# Reviewing a nanobody against a Leifsonia monooxygenase

The starting design is a 125-residue nanobody that lies across helices and a neighboring strand of an antibiotic biosynthesis monooxygenase from Leifsonia sp. LS1.

Target sequence: MTMSTTLIATFTARAGEGATVARLIATYADVVRSEPGNERFEPFTDAEDDHRFVVVESYRDDDAFAAHLEARANADFNTELLHHIVEPASVLQFLHPAGA

Starting nanobody: QVQLQESGGGLVQPGGSLRLSCAASGLISTIIYMGWFRQAPGKEREFVAMILAQISRTDYADSVKGRFTISRDNGKNTVYLQMDSLKPEDTAVYYCAARFLGTTGPRGQEDYSSWGQGTQVTVSS

Computed backbone of the complex, before any changes:
């Protein structure tokens, strides 16, 4: 029995860098969706603040999520992302279904 | 900034047990991994164990598999290393470490951005 690993990632573009972060995450999203274990990778911005990003993610299981974190593309994306956001790293919040 | 505080080191006989603790405080919401490294006299610091903090996924160095167990306390930002069947070669300073981002795998110490001061473990007759 496997359980999907579901999370949201949030980060805030530095002032004036919203478009840059949007391009970075859009390009990266295509790569993530190609991962065998990825089930969902959907970037959004806050409806009232286009610098505040929320990415909804889901992976087949914990091993699939670990593989995602260990992929070279993940490292490359994060190396570049950190130059353009205010946080020291993406903020992750792991989720469970709200009722079965 | 994340601050890490180790405790639980000491002197133990071969075959004995110790439990190390590492309490994290500060800006801890971005921690992806917490883990333990160790450094024996005259040797390079080496990976021991890590836990992917939010989902309790673990990894261990081959030399400690089956003897050491990493775990975390729900509701607290404390990680434990239960060390059983200790051997003289386990003698080292044990460091707790925390990681946010990385360009290496989970064992790569270059990506661990926060480190404790270390706790001595000595396994001797």
């Amino acid at each position: 029995m496997t359980m999907s690993t579901t999370l949201i990632a949030t980060f805030t573009a530095r002032a004036g860098e919203g478009a840059t972060v949007a391009r970075l995450i859009a390009t990266y999203a295509d790569v993530v969706r190609s991962e065998p274990g990825n089930e969902r990778f959907e970037p959004f911005t806050d409806a009232e603040d286009d610098h505040r990003f929320v990415v909804v993610e889901s992976y087949r299981d914990d091993d699939a999520f670990a593989a995602h974190l260990e992929a070279r593309a993940n490292a490359d994306f994060n190396t570049e992302l950190l130059h353009h956001i205010v946080e020291p790293a993406s903020v992750l919040q792991f989720l469970h279904p709200a009722g079965a | 900034q994340v601050q890490l505080q180790e405790s639980g080191g000491g002197l133990v006989q071969p075959g004995g047990s110790l439990r190390l603790s590492c309490a994290a405080s500060g800006l801890i919401s971005t921690i992806i991994y917490m883990g333990w490294f160790r450094q024996a006299p005259g040797k390079e610091r080496e990976f021991v164990a890590m836990i992917l903090a939010q989902i309790s996924r673990t990894d261990y160095a081959d030399s400690v598999k089956g003897r050491f167990t990493i775990s975390r306390d729900n509701g607290k930002n404390t990680v434990y290393l239960q060390m059983d069947s200790l051997k003289p070669e386990d003698t080292a300073v044990y460091y707790c470490a925390a990681r946010f981002l990385g360009t290496t795998g989970p064992r790569g110490q270059e990506d661990y951005s926060s480190w404790g001061q270390g706790t001595q473990v000595t396994v001797s007759s």

Numbering is sequential along each chain, without antibody-specific conventions. All structures and binding effects here are computed estimates that await experimental testing.

In CDR1, Leu27, Thr30 and Ile32 meet target Pro88, Ala89 and Leu92, respectively. CDR2 covers target Asp62, Phe65, Leu69 and Phe94, and its Arg57 forms a salt bridge with target Asp63. In CDR3, Phe100, Leu101 and Pro106 rest against target Ala89, Asn78 and Glu70, respectively. Each design alters the parent sequence, meaning the best nanobody so far, and is compared with it.

## Design 1: Tyr33 to Arg, Gly102 to Leu

Put simply, this pair is predicted to weaken binding, and the parent stays. Originally, Tyr33 grazes target Leu69 and Glu70, and Gly102 grazes target Ala75. The variant cannot be placed reliably, so contacts offer no explanation.

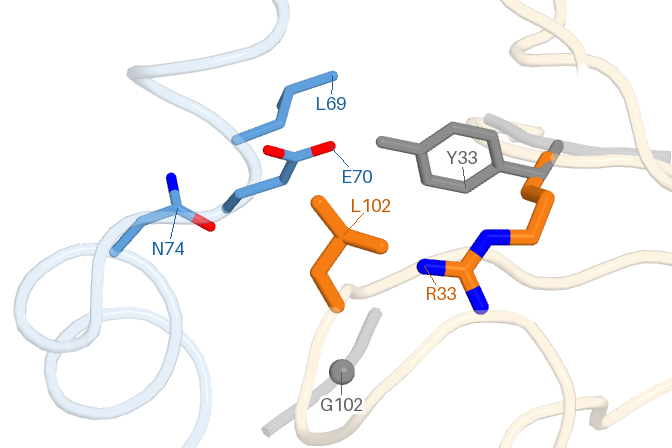
Binder Gly102 to Leu and Tyr33 to Arg near target Leu69, Glu70 and Asn74, with old side chains gray, new ones orange and target residues blue. In every panel, a dashed line is a polar contact in that particular model; the description keeps to bonds found in a majority of the models.

## Design 2: Thr30 to Tyr, Ile55 to Asn, Arg57 to Tyr

Predicted target engagement is comparable to the parent's, so the parent stays. Tyr30 extends threonine's contact with target Ala89 to Glu87, Pro88 and Val91. Asn55 hydrogen-bonds to target Asp62 but gives up Phe94, while Tyr57 trades the salt bridge for contact with target Asp62 and Ala66. Gains and losses may cancel.

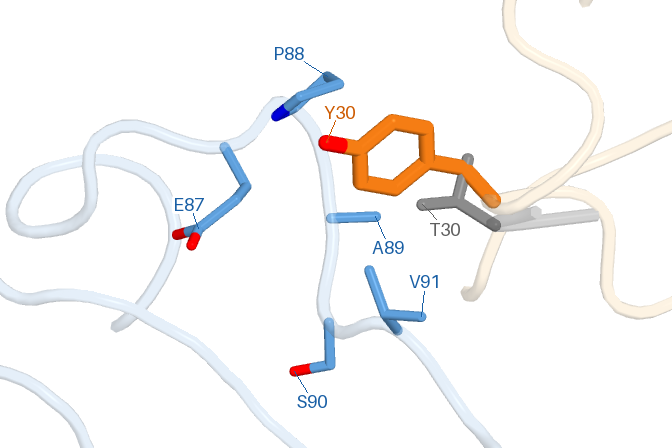
Binder Thr30 to Tyr beside target Glu87 through Val91.

## Design 3: Ser29 to Asn, Gln54 to Gly, Thr104 to Pro

The computed outcome is a gain, and this becomes the parent sequence. Where serine only brushes the target strand, Asn29 makes a backbone-to-backbone hydrogen bond with Leu92. Gly54 relinquishes most of glutamine's contact with target Phe94, and Pro104 just reaches target Ala75. Binder Ile32 shifts from target Leu92 to Phe65 and Leu69. The loops may sit better, though no single substitution can be credited.

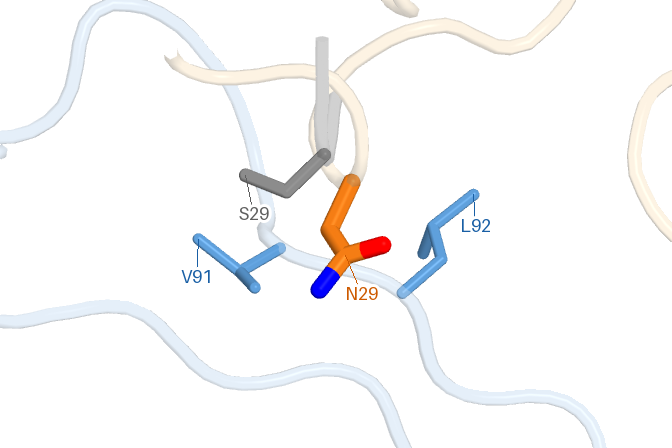
Binder Ser29 to Asn beside target Val91 and Leu92.

## Design 4: Ile32 to Val, Arg99 to Met

This is likely a better binder than its parent, and both substitutions carry forward. The shorter Val32 keeps target Leu69 but releases Phe65. Neither arginine nor methionine at binder position 99 holds a target contact. Any benefit may be indirect: binder Tyr33 now meets target Leu69, Thr103 pairs with that residue's backbone, and Leu101 moves from target Leu92 to Leu82.

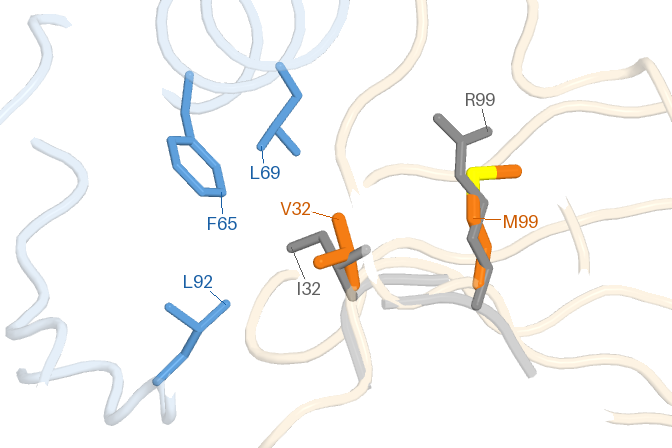
Binder Ile32 to Val and Arg99 to Met, with target Phe65, Leu69 and Leu92.

## Design 5: Ile55 to Gly, Phe100 to Tyr, Thr103 to Ala

These substitutions are predicted to tighten binding, and all are kept. Gly55 sheds isoleucine's packing against target Asp62 and Phe94, and binder Leu52 and Ala53, respectively, take up those partners. Binder Tyr33 gains a hydrogen bond to target Glu70. Tyr100 only skims target Ala89, as phenylalanine does, and Ala103 retains the backbone bond to target Leu69. Removing bulk may let CDR2 settle differently.

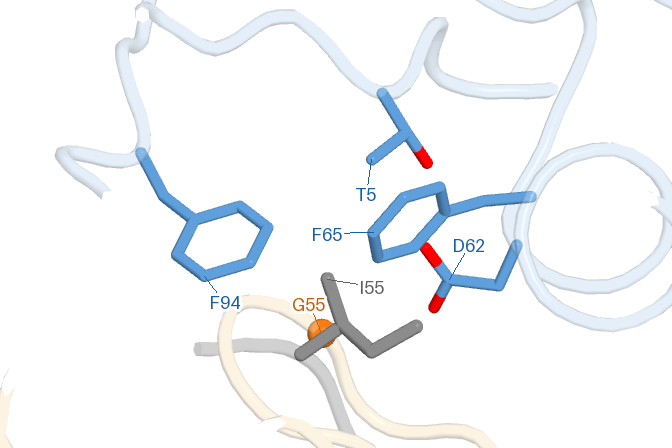
Binder Ile55 to Gly near target Asp62, Phe65 and Phe94.

## Design 6: Ala53 to Val, Arg57 to Lys, Leu101 to Pro

Modelled engagement falls, and the parent stays. Val53 touches target Phe94 less than alanine does. Lys57 keeps the salt bridge to target Asp63 but loses arginine's second one, to Glu70. Pro101 forfeits leucine's backbone bonds to target Asn74 and Asn78 and its packing against Asn78, Leu82 and Ala89. Proline's ring and missing amide hydrogen plausibly suit this site poorly.

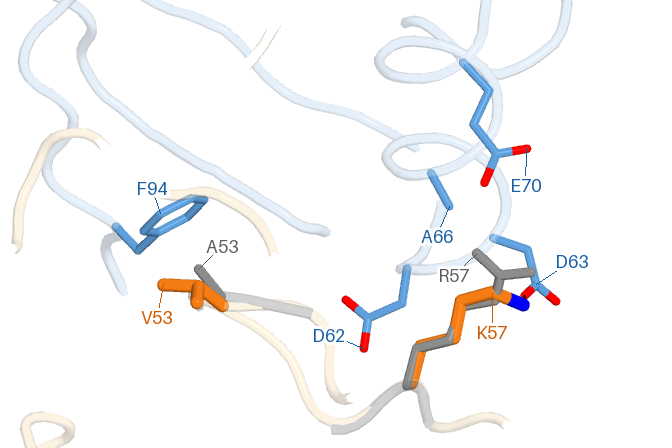
Binder Arg57 to Lys and Ala53 to Val near target Asp62, Asp63, Glu70 and Phe94.

## Design 7: Arg57 to Lys, Asp111 to Glu

The predicted result is a gain, making this the parent sequence. Lys57 again keeps target Asp62, Asp63 and Ala66 while releasing Glu70. Binder position 111 has no stable target contact before or after, and Pro104 now leans on target Arg72. The contacts do not clearly explain the gain, but it suggests that design 6 suffers from its valine or proline.

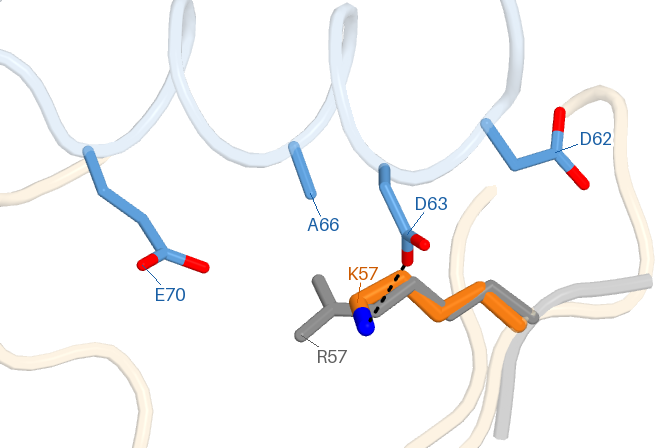
Binder Arg57 to Lys among target Asp62, Asp63, Ala66 and Glu70.

## Design 8: Tyr33 to Leu, Leu101 to Asn

This is likely a much poorer binder, so the parent stays. Leu33 lacks the hydroxyl that bonds to target Glu70. Asn101 hydrogen-bonds to target Asn74 but abandons leucine's contacts with Asn78, Leu82 and Ala89. A polar amide is probably a poor replacement against this partly hydrophobic patch.

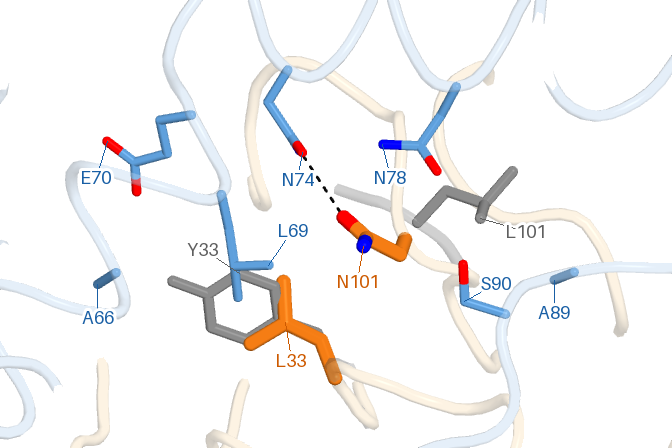
Binder Leu101 to Asn and Tyr33 to Leu, with target Glu70, Asn74, Asn78 and Ala89.

## Design 9: Gly54 to Ala, Lys57 to Thr, Pro104 to Arg

This trio is predicted to bind far less tightly and is discarded. Ala54 gains contact with target Phe94 as binder Ala53 loses it. Thr57 reduces the salt bridge with target Asp63 to a hydrogen bond. Arg104 leaves target Arg72, perhaps repelled by its like charge, and binder Leu101 loses its backbone bonds.

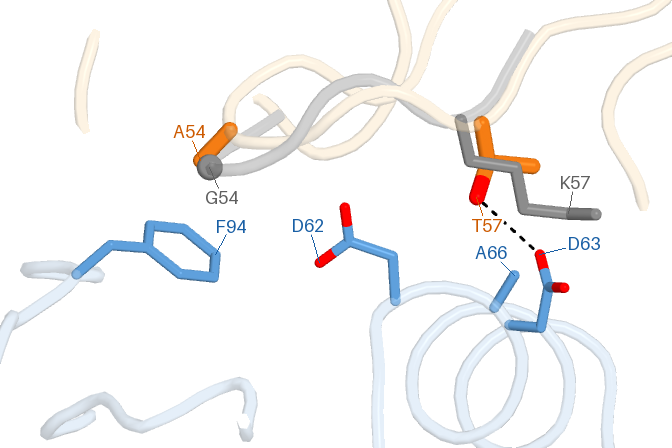
Binder Lys57 to Thr and Gly54 to Ala near target Asp62, Asp63, Ala66 and Phe94.

## Design 10: Tyr33 to Leu, Gly54 to Asn

Computed engagement is sharply reduced, leaving the parent in place. Leu33 again loses target Glu70. Asn54 reaches target Phe94, but binder Ala53 loses that ring and Leu52 loses target Phe65. A side chain at position 54 may disturb a turn that relies on glycine's flexibility.

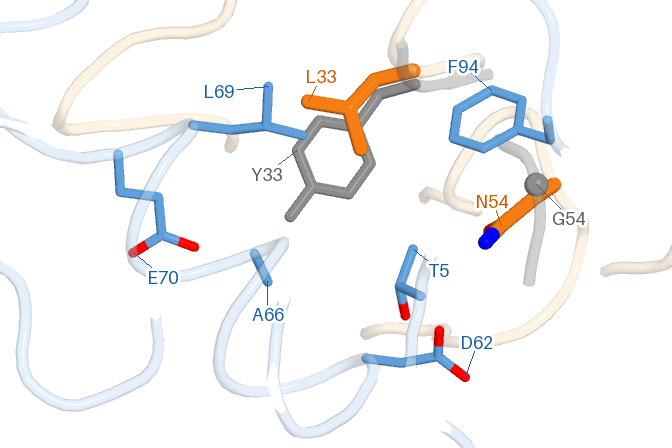
Binder Gly54 to Asn and Tyr33 to Leu, with target Asp62, Leu69, Glu70 and Phe94.

## Design 11: Ser56 to Val, Pro104 to Thr

The modelled outcome is a loss, and neither substitution is kept. Val56 preserves serine's backbone bond to target Asp62. Thr104 contacts target Glu70 instead of Arg72, while binder Leu101 loses target Asn74, Asn78 and Leu82. Proline's rigidity may help position CDR3.

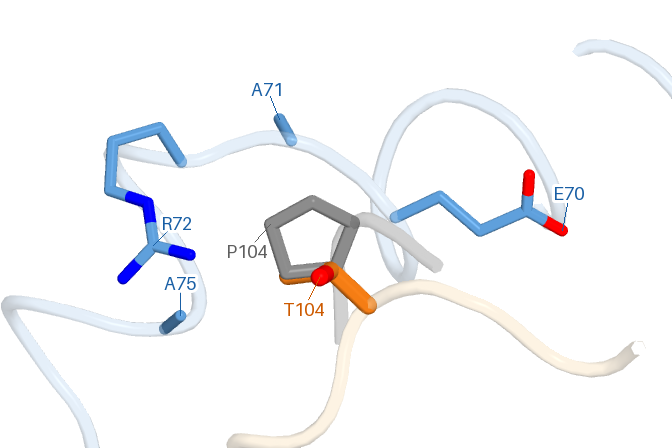
Binder Pro104 to Thr near target Glu70, Ala71, Arg72 and Ala75.

## Design 12: Val32 to Thr, Leu52 to Gln, Pro106 to Gly

This design likely binds far more weakly than the parent, which stays. Thr32 still meets target Leu69, and Gln52 keeps target Phe65 while bonding to the Asp62 backbone. Gly106 loses proline's contact with target Glu70, and binder Leu101 again loses several partners. Polar groups against hydrophobic surfaces and a looser CDR3 could both contribute.

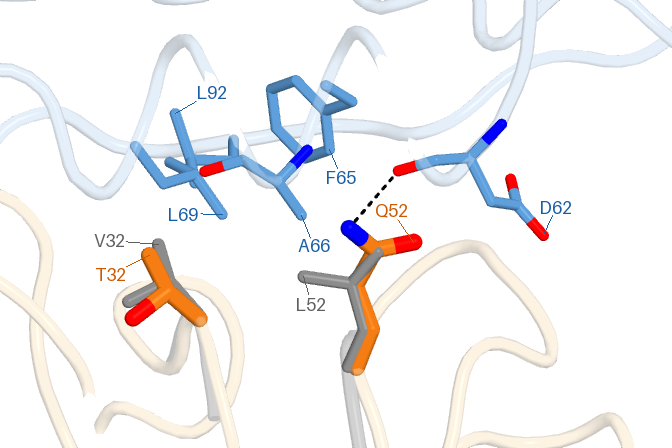
Binder Leu52 to Gln and Val32 to Thr near target Asp62, Phe65 and Leu69.

## Design 13: Val32 to Met, Leu52 to Tyr, Ala103 to Lys

Predicted binding is much weaker, so the parent stays. All three substitutions enlarge residues that sit against target Asp62, Phe65 or Leu69. Crowding is possible, but no trustworthy model of the complex emerges to show it.

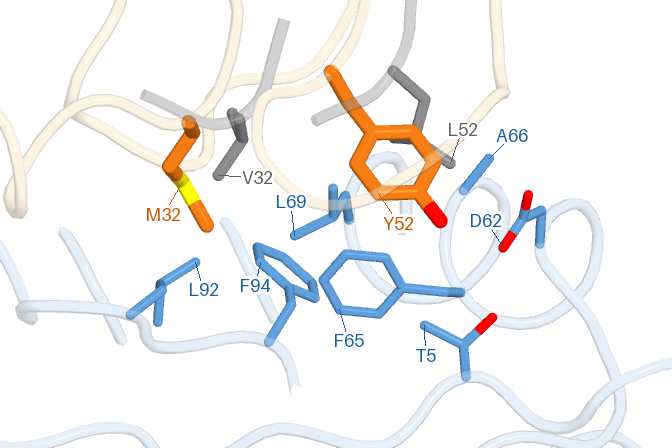
Binder Leu52 to Tyr and Val32 to Met near target Asp62, Phe65, Leu69 and Phe94.

## Design 14: Thr30 to Asn, Gly54 to Glu, Pro104 to Tyr

Modelled engagement drops steeply, and the set is discarded. Asn30 exchanges target Val91 for a bond to the Ser90 backbone, and Tyr104 adds target Ala75 to Arg72. Glu54 takes target Phe94 from binder Ala53, and Leu101 loses its backbone bonds. The new contacts appear to come at the expense of more useful ones.

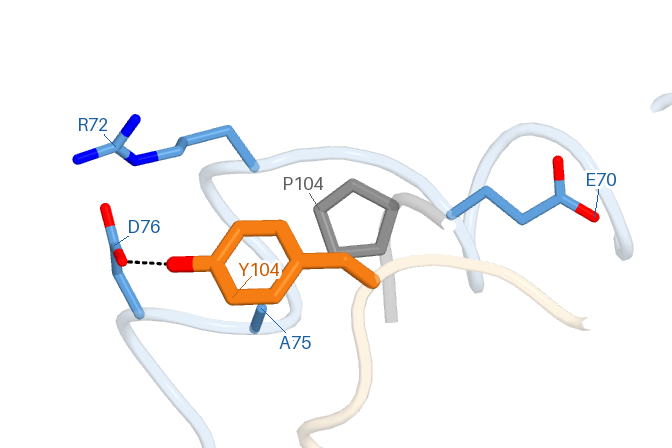
Binder Pro104 to Tyr near target Glu70, Arg72, Ala75 and Asp76.

## Design 15: Leu27 to Val, Val32 to Thr

The prediction is a loss, so the parent stays. The shorter Val27 no longer reaches target Pro88. Thr32 preserves valine's shape and its contact with target Leu69 but brings a hydroxyl toward that hydrophobic residue. Either change could be responsible.

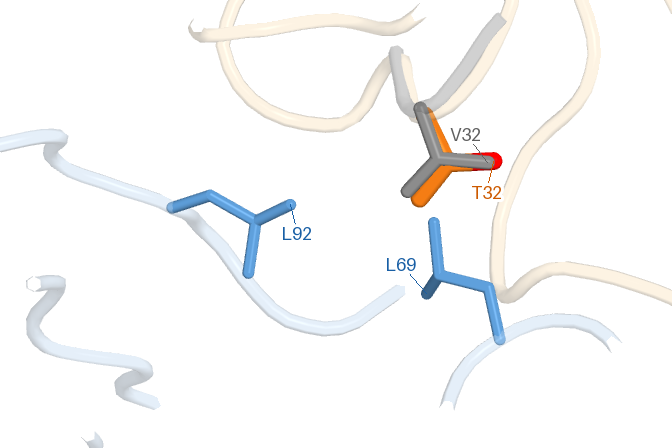
Binder Val32 to Thr beside target Leu69 and Leu92.

## Design 16: Tyr33 to Asn, Gly55 to Asn

This is likely a far poorer binder, and the parent is retained. Asn55 adds packing and a hydrogen bond to target Asp62, which binder Leu52 releases. Asn33 seems too short to replace tyrosine's bond to target Glu70, adding to the evidence that tyrosine matters here.

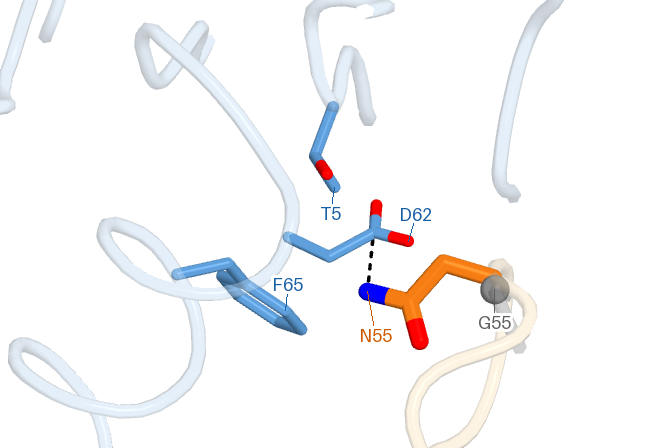
Binder Gly55 to Asn near target Thr5, Asp62 and Phe65.

## Design 17: Ser56 to Tyr, Ala103 to Trp

This pair is predicted to leave binding about the same, and the parent stays. Both positions keep their backbone bonds, to target Asp62 and Leu69 respectively. Trp103 also spreads over target Ala71, Arg72 and Ala75, possibly offsetting binder Leu101's loss of target Asn74, Asn78 and Leu82.

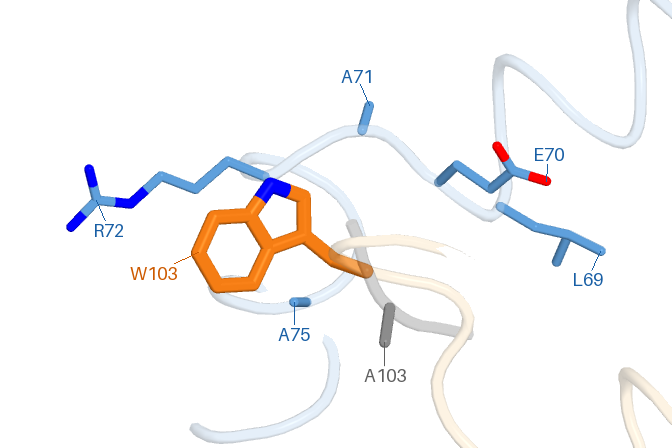
Binder Ala103 to Trp beside target Leu69 through Arg72 and Ala75.

## The final design

Design 7 is the best overall, combining the substitutions from designs 3, 4, 5 and 7. Its predicted binding is far better than that of the starting nanobody, and its interface is modelled with confidence.

Final nanobody: QVQLQESGGGLVQPGGSLRLSCAASGLINTIVYMGWFRQAPGKEREFVAMILAGGSKTDYADSVKGRFTISRDNGKNTVYLQMDSLKPEDTAVYYCAAMYLGAPGPRGQEEYSSWGQGTQVTVSS

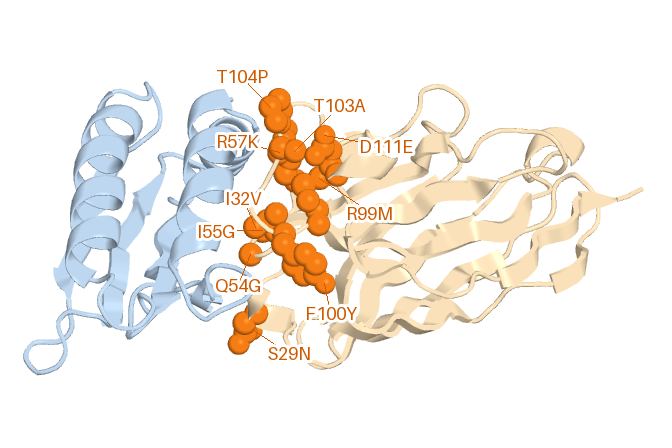
The whole final complex, with the target pale blue, the binder pale orange and side chains that differ from the start as orange spheres.

## What this target wants

Because substitutions come in groups, preferences at individual positions are inferences. In CDR1, the predictions favor Leu27 against target Pro88, Asn29 with its backbone paired to target Leu92, a compact hydrophobic Val32 against target Leu69, and Tyr33 bonding to target Glu70.

In CDR2, they favor Leu52 against target Phe65, a small Ala53 against target Phe94, glycines at 54 and 55, and a positive Lys57 facing target Asp63. In CDR3, they favor a hydrophobic Leu101 among target Asn78, Leu82 and Ala89, with prolines at 104 and 106 meeting target Arg72 and Glu70. Binder positions 56 and 103 bond through their backbones and can accommodate large aromatics together, without predicted gain.

The predictions argue against replacing binder Tyr33, Gly54, Leu101 or Pro104, and against polar residues at binder positions 32 and 52. Extra contacts are poor guides when they displace those that neighboring residues already make.